# Review of nanobody edits against a bacterial anti-sigma factor antagonist

Target, a bacterial anti-sigma factor antagonist: MTVSLRGTREVRDKYQIFRLTGLLDAFSEPTFCKVIEGYVEQGPKDVIISLAQIDFIDSSGLGALVKLVKKAKTEGGSLQIVTNARVTQTVKLVRLEKFFSLRSTLEAAIEYLEKA

Starting nanobody, numbered sequentially along its chain: QVQLQESGGGLVQPGGSLRLSCAASGFNFSNSIMSWVRQAPGEGREWVSSIFPDPNVKWYADSVKGRFTIARDNVKNTLYLLMDSLKSDDTAVYYCAKFSASRGGPSGYYWGQGTQVTVSS

Structure prediction before any mutation:
Amino acid sequence: MTVSLRGTREVRDKYQIFRLTGLLDAFSEPTFCKVIEGYVEQGPKDVIISLAQIDFIDSSGLGALVKLVKKAKTEGGSLQIVTNARVTQTVKLVRLEKFFSLRSTLEAAIEYLEKA
Amino acid sequence: QVQLQESGGGLVQPGGSLRLSCAASGFNFSNSIMSWVRQAPGEGREWVSSIFPDPNVKWYADSVKGRFTIARDNVKNTLYLLMDSLKSDDTAVYYCAKFSASRGGPSGYYWGQGTQVTVSS
């Protein structure tokens, strides 16, 4: 499997943060989705996924994000997405901007979850 | 190469119903986000509805919500639009569209040839 997608995980008391870089596409999304789902099952249920450093996302990558929103919700939590200009444009092209909780910065996503 | 062929358009009275179909080939239909987009005379294109590879994930423009249903058959590689309670302002050419992400340029859509829907009394 290619390693075109890389990420780090940070765990806080009530939420966890994943920072991703590279390509979120048909090649990377199966491993990405499986890994994140496992951490949601075993750890904090509110999740921040930062796509700020993502270079590309396709239909498969968008599908993975949809699955993870549903997974977090099923586990009793939520998914916040830190976006960038390209990811935002792609999400708007497919008209999913109201389905996702998009945040412009990691700090905004954290603030949202800490006020909840 | 991506091929999209719409059918099922026609003339219908207000309050009537139509079912549009789009035959797809030349790509992996079952992994693609698919959409319906319409263009009324003298106007720009208007997004109508989209559906994910998972047929249970679908969404609609406010102007058609509750009246139109998007569906797909991943075995037959066919996209559908079931249109109920049609109004005169639904008159348009309806296009089947495939979302395509591009690493080297902007993402966009592949379009079919369109099928005419005319709602008139």
């Amino acid at each position: 499997m290619t390693v075109s997608l890389r990420g780090t995980r940070e765990v806080r008391d009530k939420y966890q943060i994943f920072r991703l870089t590279g390509l979120l596409d048909a090649f990377s999304e199966p491993t990405f989705c499986k890994v994140i789902e496992g951490y949601v099952e075993q750890g904090p249920k509110d999740v921040i996924i930062s796509l700020a450093q993502i270079d590309f996302i396709d239909s498969s990558g968008l599908g993975a994000l949809v699955k993870l929103v549903k997974k977090a919700k099923t586990e009793g939590g939520s998914l916040q997405i830190v976006t960038n200009a390209r990811v935002t444009q792609t999400v708007k092209l497919v008209r999913l901007e109201k389905f996702f909780s998009l945040r412009s910065t990691l700090e905004a996503a954290i603030e949202y979850l800490e006020k909840a | 190469q991506v091929q999209l062929q719409e059918s099922g358009g026609g003339l219908v009275q207000p309050g009537g119903s139509l079912r549009l179909s789009c035959a797809a080939s030349g790509f992996n239909f079952s992994n693609s986000i698919m959409s319906w987009v319409r263009q009324a005379p003298g106007e720009g294109r208007e997004w109508v509805s989209s559906i994910f590879p998972d047929p249970n994930v679908k969404w609609y423009a406010d102007s058609v919500k509750g009246r139109f249903t998007i569906a797909r058959d991943n075995v037959k590689n066919t996209l559908y639009l079931l249109m109920d309670s049609l109004k005169s302002d639904d008159t348009a050419v309806y296009y089947c569209a495939k979302f395509s992400a591009s690493r080297g340029g902007p993402s966009g859509y592949y379009w079919g040839q369109g099928t005419q829907v005319t709602v008139s009394s």

Every structure and effect reported here comes from computational prediction, not measurement.

## F52Y/R103K

Binder Phe52 in CDR2 lay against target Leu62, Gly63, Val66 and Leu96, and Arg103 in CDR3 against target Leu23 and Phe56. Introducing F52Y/R103K greatly decreased predicted affinity. The pose shifted: Tyr52 only grazed the target, Lys103 kept just Phe56, and binder Trp59 lost its hydrogen bonds. The added hydroxyl may have suited the nonpolar patch poorly. The starting design remained the baseline.

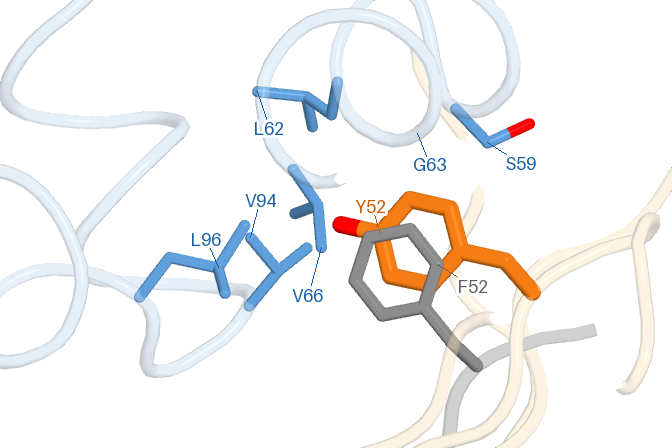
F52Y near target Leu62, Val66 and Leu96, with the old side chain gray, the new orange and the target blue. The close-ups each come from a single predicted structure, whose polar contacts are dashed; a bond that most other predictions lack is treated as absent in the text.

## F99N/S102L

In CDR3, binder Phe99 rested on target Thr90, Leu93 and Val94, while the backbone of binder Ser102 hydrogen-bonded to target Arg86. F99N/S102L behaved in the model as a severely compromised binder. No reliable pose emerged, so lost hydrophobic packing is only a possible cause.

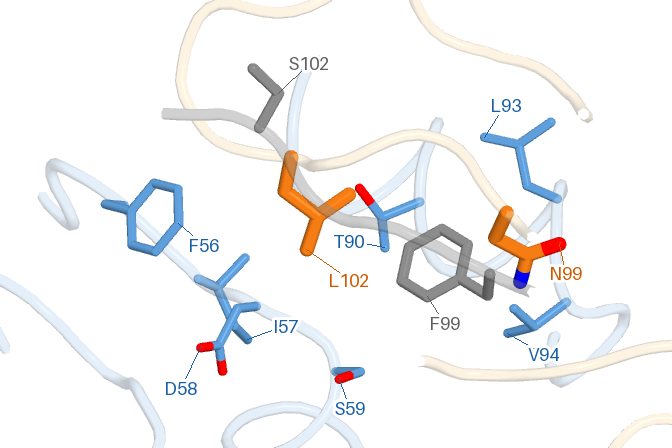
F99N/S102L near target Phe56, Thr90, Leu93 and Val94.

## W59L/A101K

Binder Trp59 in CDR2 covered target Val94, Arg95 and Leu96, hydrogen-bonding to the backbone of the first two; binder Ala101 touched target Phe56 and Asp58. W59L/A101K appeared to compromise predicted binding. Leu59 met target Leu96 and Phe99 without those bonds, and Lys101 sat near target Arg86, which lost its bond to binder Ser102. Lost bonds and charge repulsion probably outweighed a new salt bridge between binder Asp54 and target Lys67.

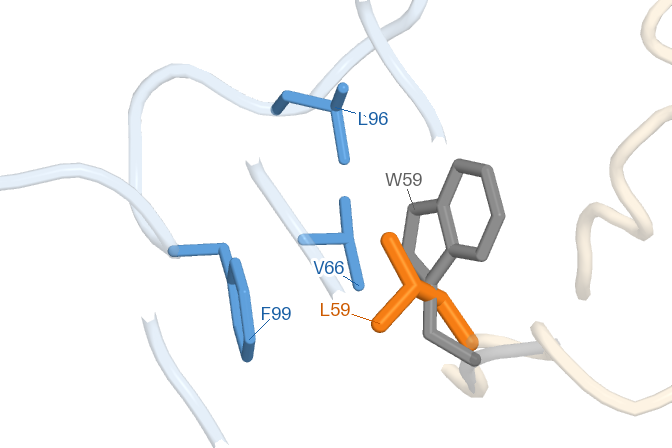
W59L near target Leu96 and Phe99, with the old binder laid onto the new pose.

## I33F/F99Y

Binder Ile33 in CDR1 touched target Ser59, and binder Phe99 lay on the target helix bearing Leu93. The computed verdict on I33F/F99Y was strongly detrimental. The complex could not be placed reliably; crowding by the larger side chains is a guess.

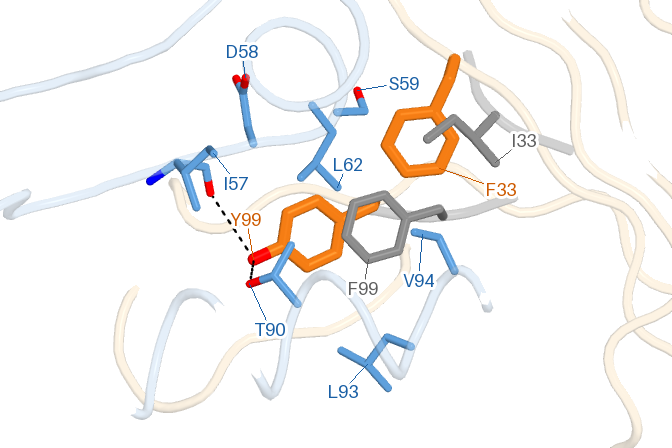
I33F/F99Y near target Ser59, Leu62 and Val94.

## A101I/R103F

Binder Ala101 and Arg103 shared target Phe56. With A101I/R103F, the binder ended up binding far worse in the prediction. Ile101 met target Asp58 and Thr90, and Phe103 met target Phe56 and Arg86. Binder Ser102 lost its hydrogen bond and binder Tyr109 its packing on target Leu93, suggesting that the new side chains displaced CDR3.

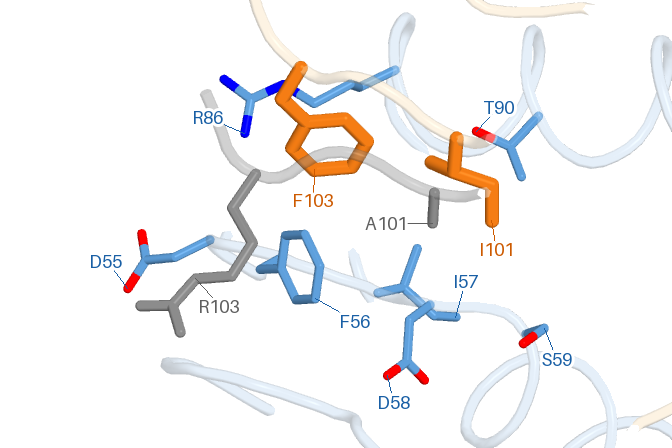
A101I/R103F near target Phe56, Asp58, Arg86 and Thr90.

## F99L/S102L

This candidate replaced the binder's Phe99 ring, seated on target Thr90, Leu93 and Val94, and its Ser102, bonded to target Arg86. Modelled binding was sharply diminished. No dependable pose was found. Leucine preserved hydrophobicity at 99, so ring shape may matter, though S102L could equally have been responsible.

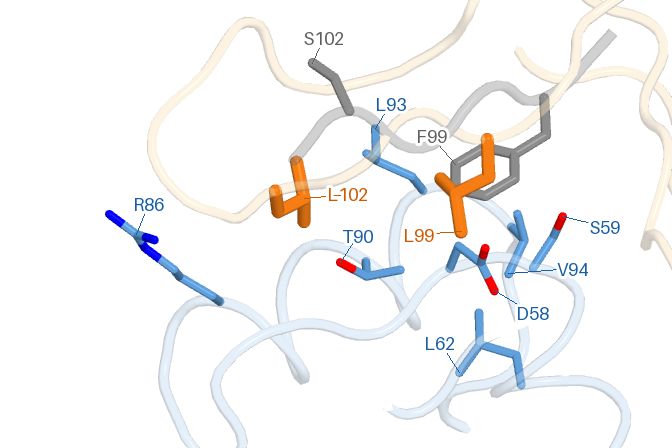
F99L/S102L near target Arg86, Thr90 and Leu93.

## A101L/R103Y

Besides target Phe56, binder Ala101 touched target Asp58 and binder Arg103 touched target Leu23. Introducing A101L/R103Y lowered predicted affinity steeply. Leu101 kept its partners and added target Thr90, while Tyr103 traded Leu23 for target Asp55. The contacts offer little explanation, although removing a positive charge near target aspartates may have been costly.

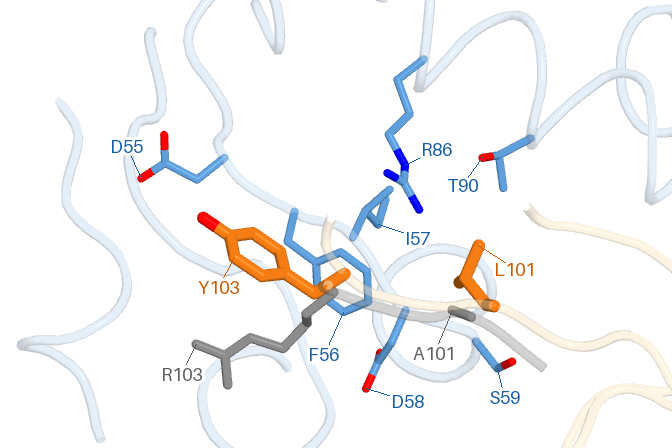
A101L/R103Y near target Asp55, Phe56, Asp58 and Thr90.

## N31R/R103G

Binder Asn31 in CDR1 skimmed target Ser59, and binder Arg103 leaned on target Leu23 and Phe56. N31R/R103G was modelled as a much poorer binder. Arg31 only brushed target Ala26 and Ser59, Gly103 held no lasting contact, and binder Ser102 lost its hydrogen bond. Glycine probably both removed packing and loosened the loop.

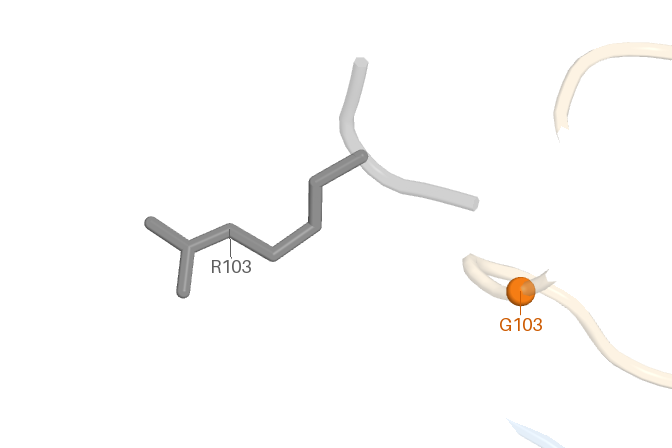
R103G, with the old binder laid onto the new pose and no target residue close enough to draw.

## S50F/S102T

Binder Ser50 in CDR2 scarcely reached target Val94, and binder Ser102 bonded to target Arg86. S50F/S102T appeared to weaken computed binding. Thr102 kept the backbone bond and Phe50 settled on target Val94 and Arg95, but binder Trp59 lost its hydrogen bonds to both. The new ring seemingly competed with the tryptophan.

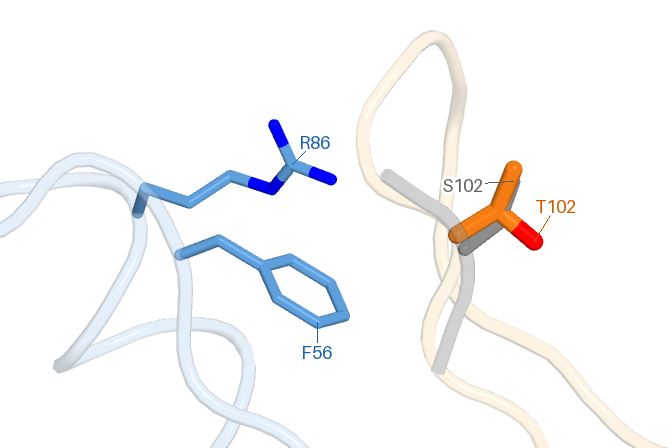
S102T near target Phe56 and Arg86.

## V57P/Y109N

Binder Val57 in CDR2 grazed target Val66 and Lys70; binder Tyr109 in CDR3 lay on target Leu93 and bonded to its backbone. V57P/Y109N was predicted to be highly detrimental. Without a trustworthy pose, neither proline's backbone constraint nor the missing tyrosine ring could be singled out.

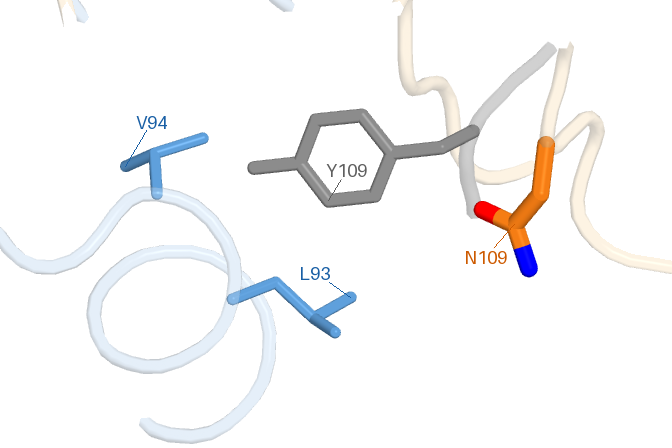
Y109N near target Leu93 and Val94, with the variant laid onto the earlier design's pose.

## K58T/F99W

Binder Lys58 had no consistent partner, whereas binder Phe99 met target Thr90, Leu93 and Val94. K58T/F99W left the binder with worse predicted binding. Trp99 kept those contacts and added target Asp58, Ser59 and Leu62, so the contacts do not explain the decline. The starting design was still the baseline.

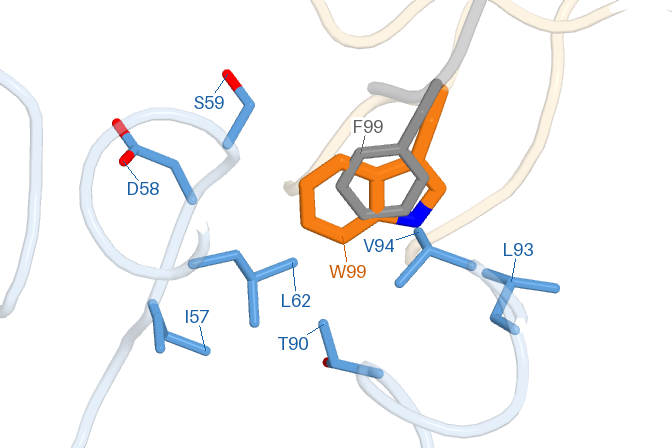
F99W near target Asp58, Leu62, Leu93 and Val94.

## D54S/V57F

In CDR2, binder Asp54 made no lasting contact and binder Val57 lightly touched target Val66 and Lys70. Predicted binding was enhanced by D54S/V57F, which became the baseline. Ser54 stayed free, while Phe57 packed against target Val66, Lys70, Leu96 and Phe99. The ring plausibly filled a largely nonpolar patch beyond valine's reach, though the edits were not tested separately.

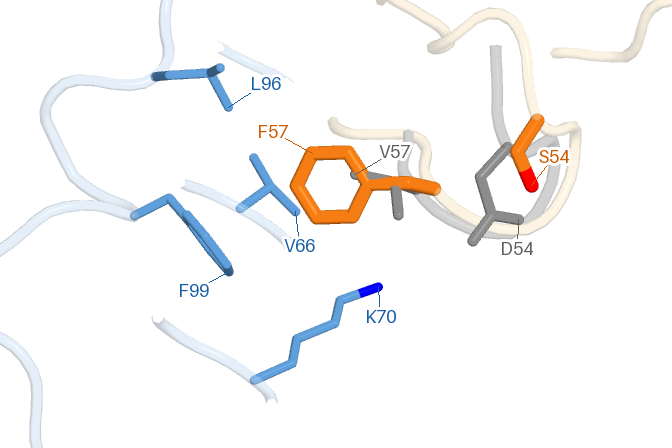
D54S/V57F near target Val66, Lys70, Leu96 and Phe99.

## N31Q/F52L

Binder Asn31 brushed target Ser59, and binder Phe52 covered target Leu62, Gly63, Val66 and Leu96. Introducing N31Q/F52L increased predicted affinity, and both edits joined the baseline. Gln31 remained peripheral and Leu52 kept only Gly63 and Val66. However, binder Ile33 gained a backbone hydrogen bond to target Ser59 and packing on target Leu62 and Val94. The smaller leucine may have let CDR1 settle closer.

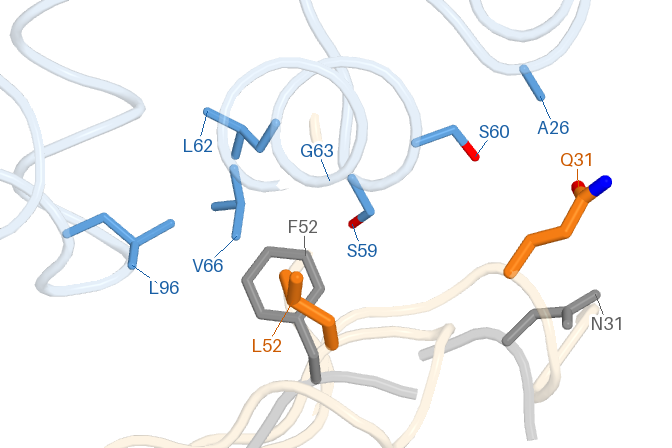
N31Q/F52L near target Ser59, Leu62, Gly63 and Val66.

## W59E/Y109M

Binder Trp59 hydrogen-bonded to the target backbone at Val94 and Arg95, as binder Tyr109 did at Leu93. W59E/Y109M behaved as a badly compromised binder in the prediction and was dropped. Met109 still lay on Leu93, but Glu59 hardly engaged, and all those bonds disappeared. New bonds from binder Ser50 and Ser107 apparently could not replace aromatic side chains that both packed and donated hydrogen bonds.

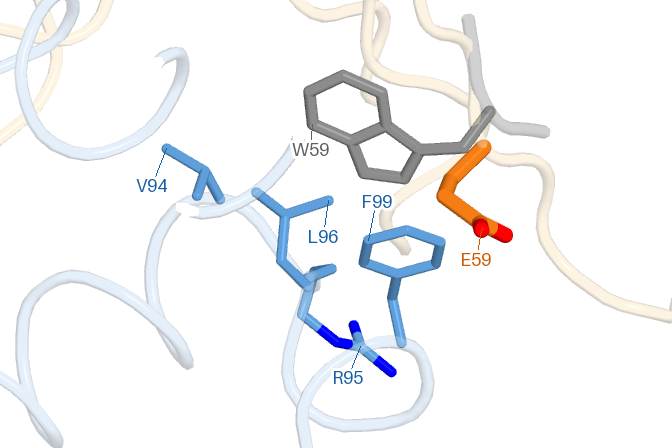
W59E near target Val94, Arg95 and Leu96.

## I33R/S102T

Binder Ile33 contacted target Ser59, Leu62 and Val94, and binder Ser102 bonded to target Arg86. I33R/S102T appeared to impair modelled binding severely and gave no credible pose. Since Thr102 had earlier preserved its bond, a long charged side chain in the mostly nonpolar site at 33 was the likelier cause.

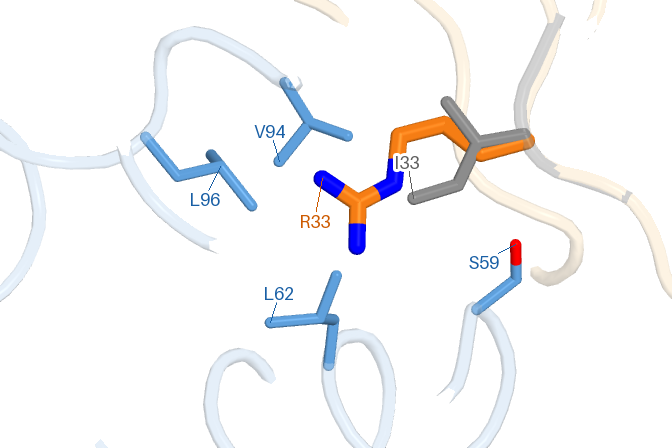
I33R near target Ser59, Leu62 and Val94, with the variant laid onto the earlier design's pose.

## L52F/F99Y

Binder Leu52 sat on target Gly63 and Val66, and binder Phe99 on target Thr90, Leu93 and Val94. The computed verdict on L52F/F99Y was detrimental, and the baseline stood. Phe52 regained its original contacts, binder Ile33 lost its recent gains, and Tyr99 lost Thr90. This supported the idea that a ring at 52 holds CDR1 away, although Tyr99 may have contributed.

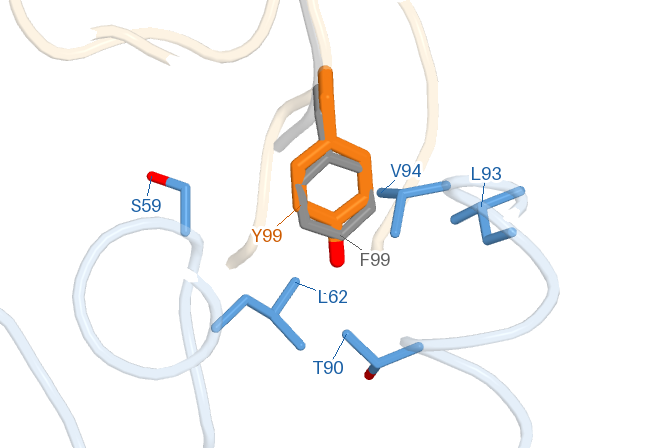
F99Y near target Thr90, Leu93 and Val94.

## I33L/S107I

Binder Ile33 touched target Ser59, Leu62 and Val94, while binder Ser107 in CDR3 skimmed target Thr90 and Leu93. With I33L/S107I, the binder ended up binding better in the model, and both edits were kept. Ile107 packed against target Gln89, Thr90 and Leu93, and binder Pro55 against target Gly63, Val66 and Lys67. Leu33 retained only Val94, and the hydrogen bonds from binder positions 33 and 109 vanished. Broader packing on the target helices presumably outweighed those losses.

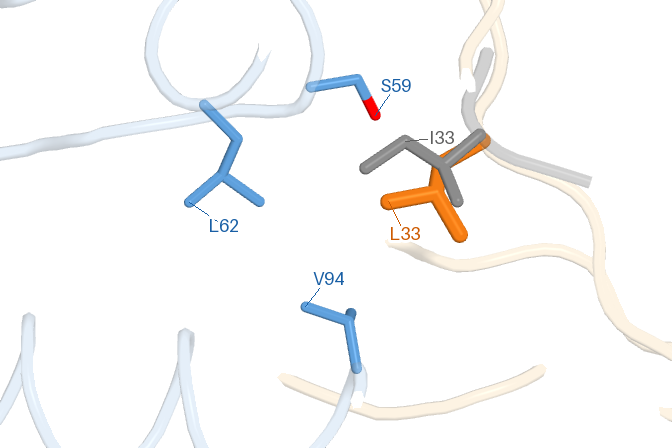
I33L near target Ser59, Leu62 and Val94.

## L33V/P53K

Binder Leu33 touched target Val94, and binder Pro53 in CDR2 touched target Ser59. Predicted binding was greatly diminished by L33V/P53K, which was discarded. Val33 met Ser59 instead, Lys53 only grazed target Glu29, and binder Leu52 and Pro55 lost packing around target Gly63. Although binder Tyr109 recovered its hydrogen bond, removing the proline may have unsettled CDR2.

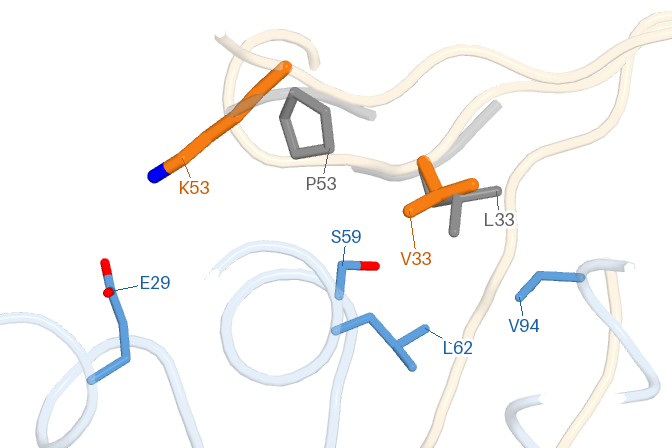
L33V/P53K near target Glu29, Ser59 and Val94.

## N31Q/I33L/F52L/D54S/V57F/S107I

The best design combined these edits and was predicted to bind far better than the start, with a confidently modelled interface.

Final sequence: QVQLQESGGGLVQPGGSLRLSCAASGFNFSQSLMSWVRQAPGEGREWVSSILPSPNFKWYADSVKGRFTIARDNVKNTLYLLMDSLKSDDTAVYYCAKFSASRGGPIGYYWGQGTQVTVSS

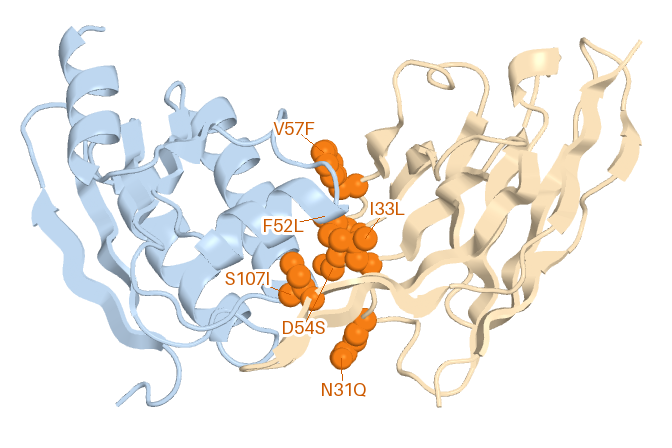
The final complex, with the target pale blue, the binder pale orange and the changed side chains as orange spheres.

The predictions favor hydrophobic coverage of the target helices around Val66 and Leu93, secured by hydrogen bonds involving backbone atoms. In the binder's CDR2, that means tryptophan at 59 to bond to target Val94 and Arg95, phenylalanine at 57, leucine rather than a ring at 52, and the prolines at 53 and 55. Leucine or isoleucine suits binder position 33, and framework Trp47 rests on target Arg95.

In the binder's CDR3, they favor Phe99, Ile107 and Tyr109 around target Leu93, a small Ala101, and Arg103 against target Leu23 and Phe56, with the backbone of binder Ser102 and Gly105 bonded to target Arg86.

They disfavor bulk at binder positions 50 and 101, charge at 33, 53, 59 or 101, and the replacements tried at 99, 102, 103 and 109. Added contacts alone did not ensure better predicted binding, and because every candidate paired two edits, each single-position preference remains an inference.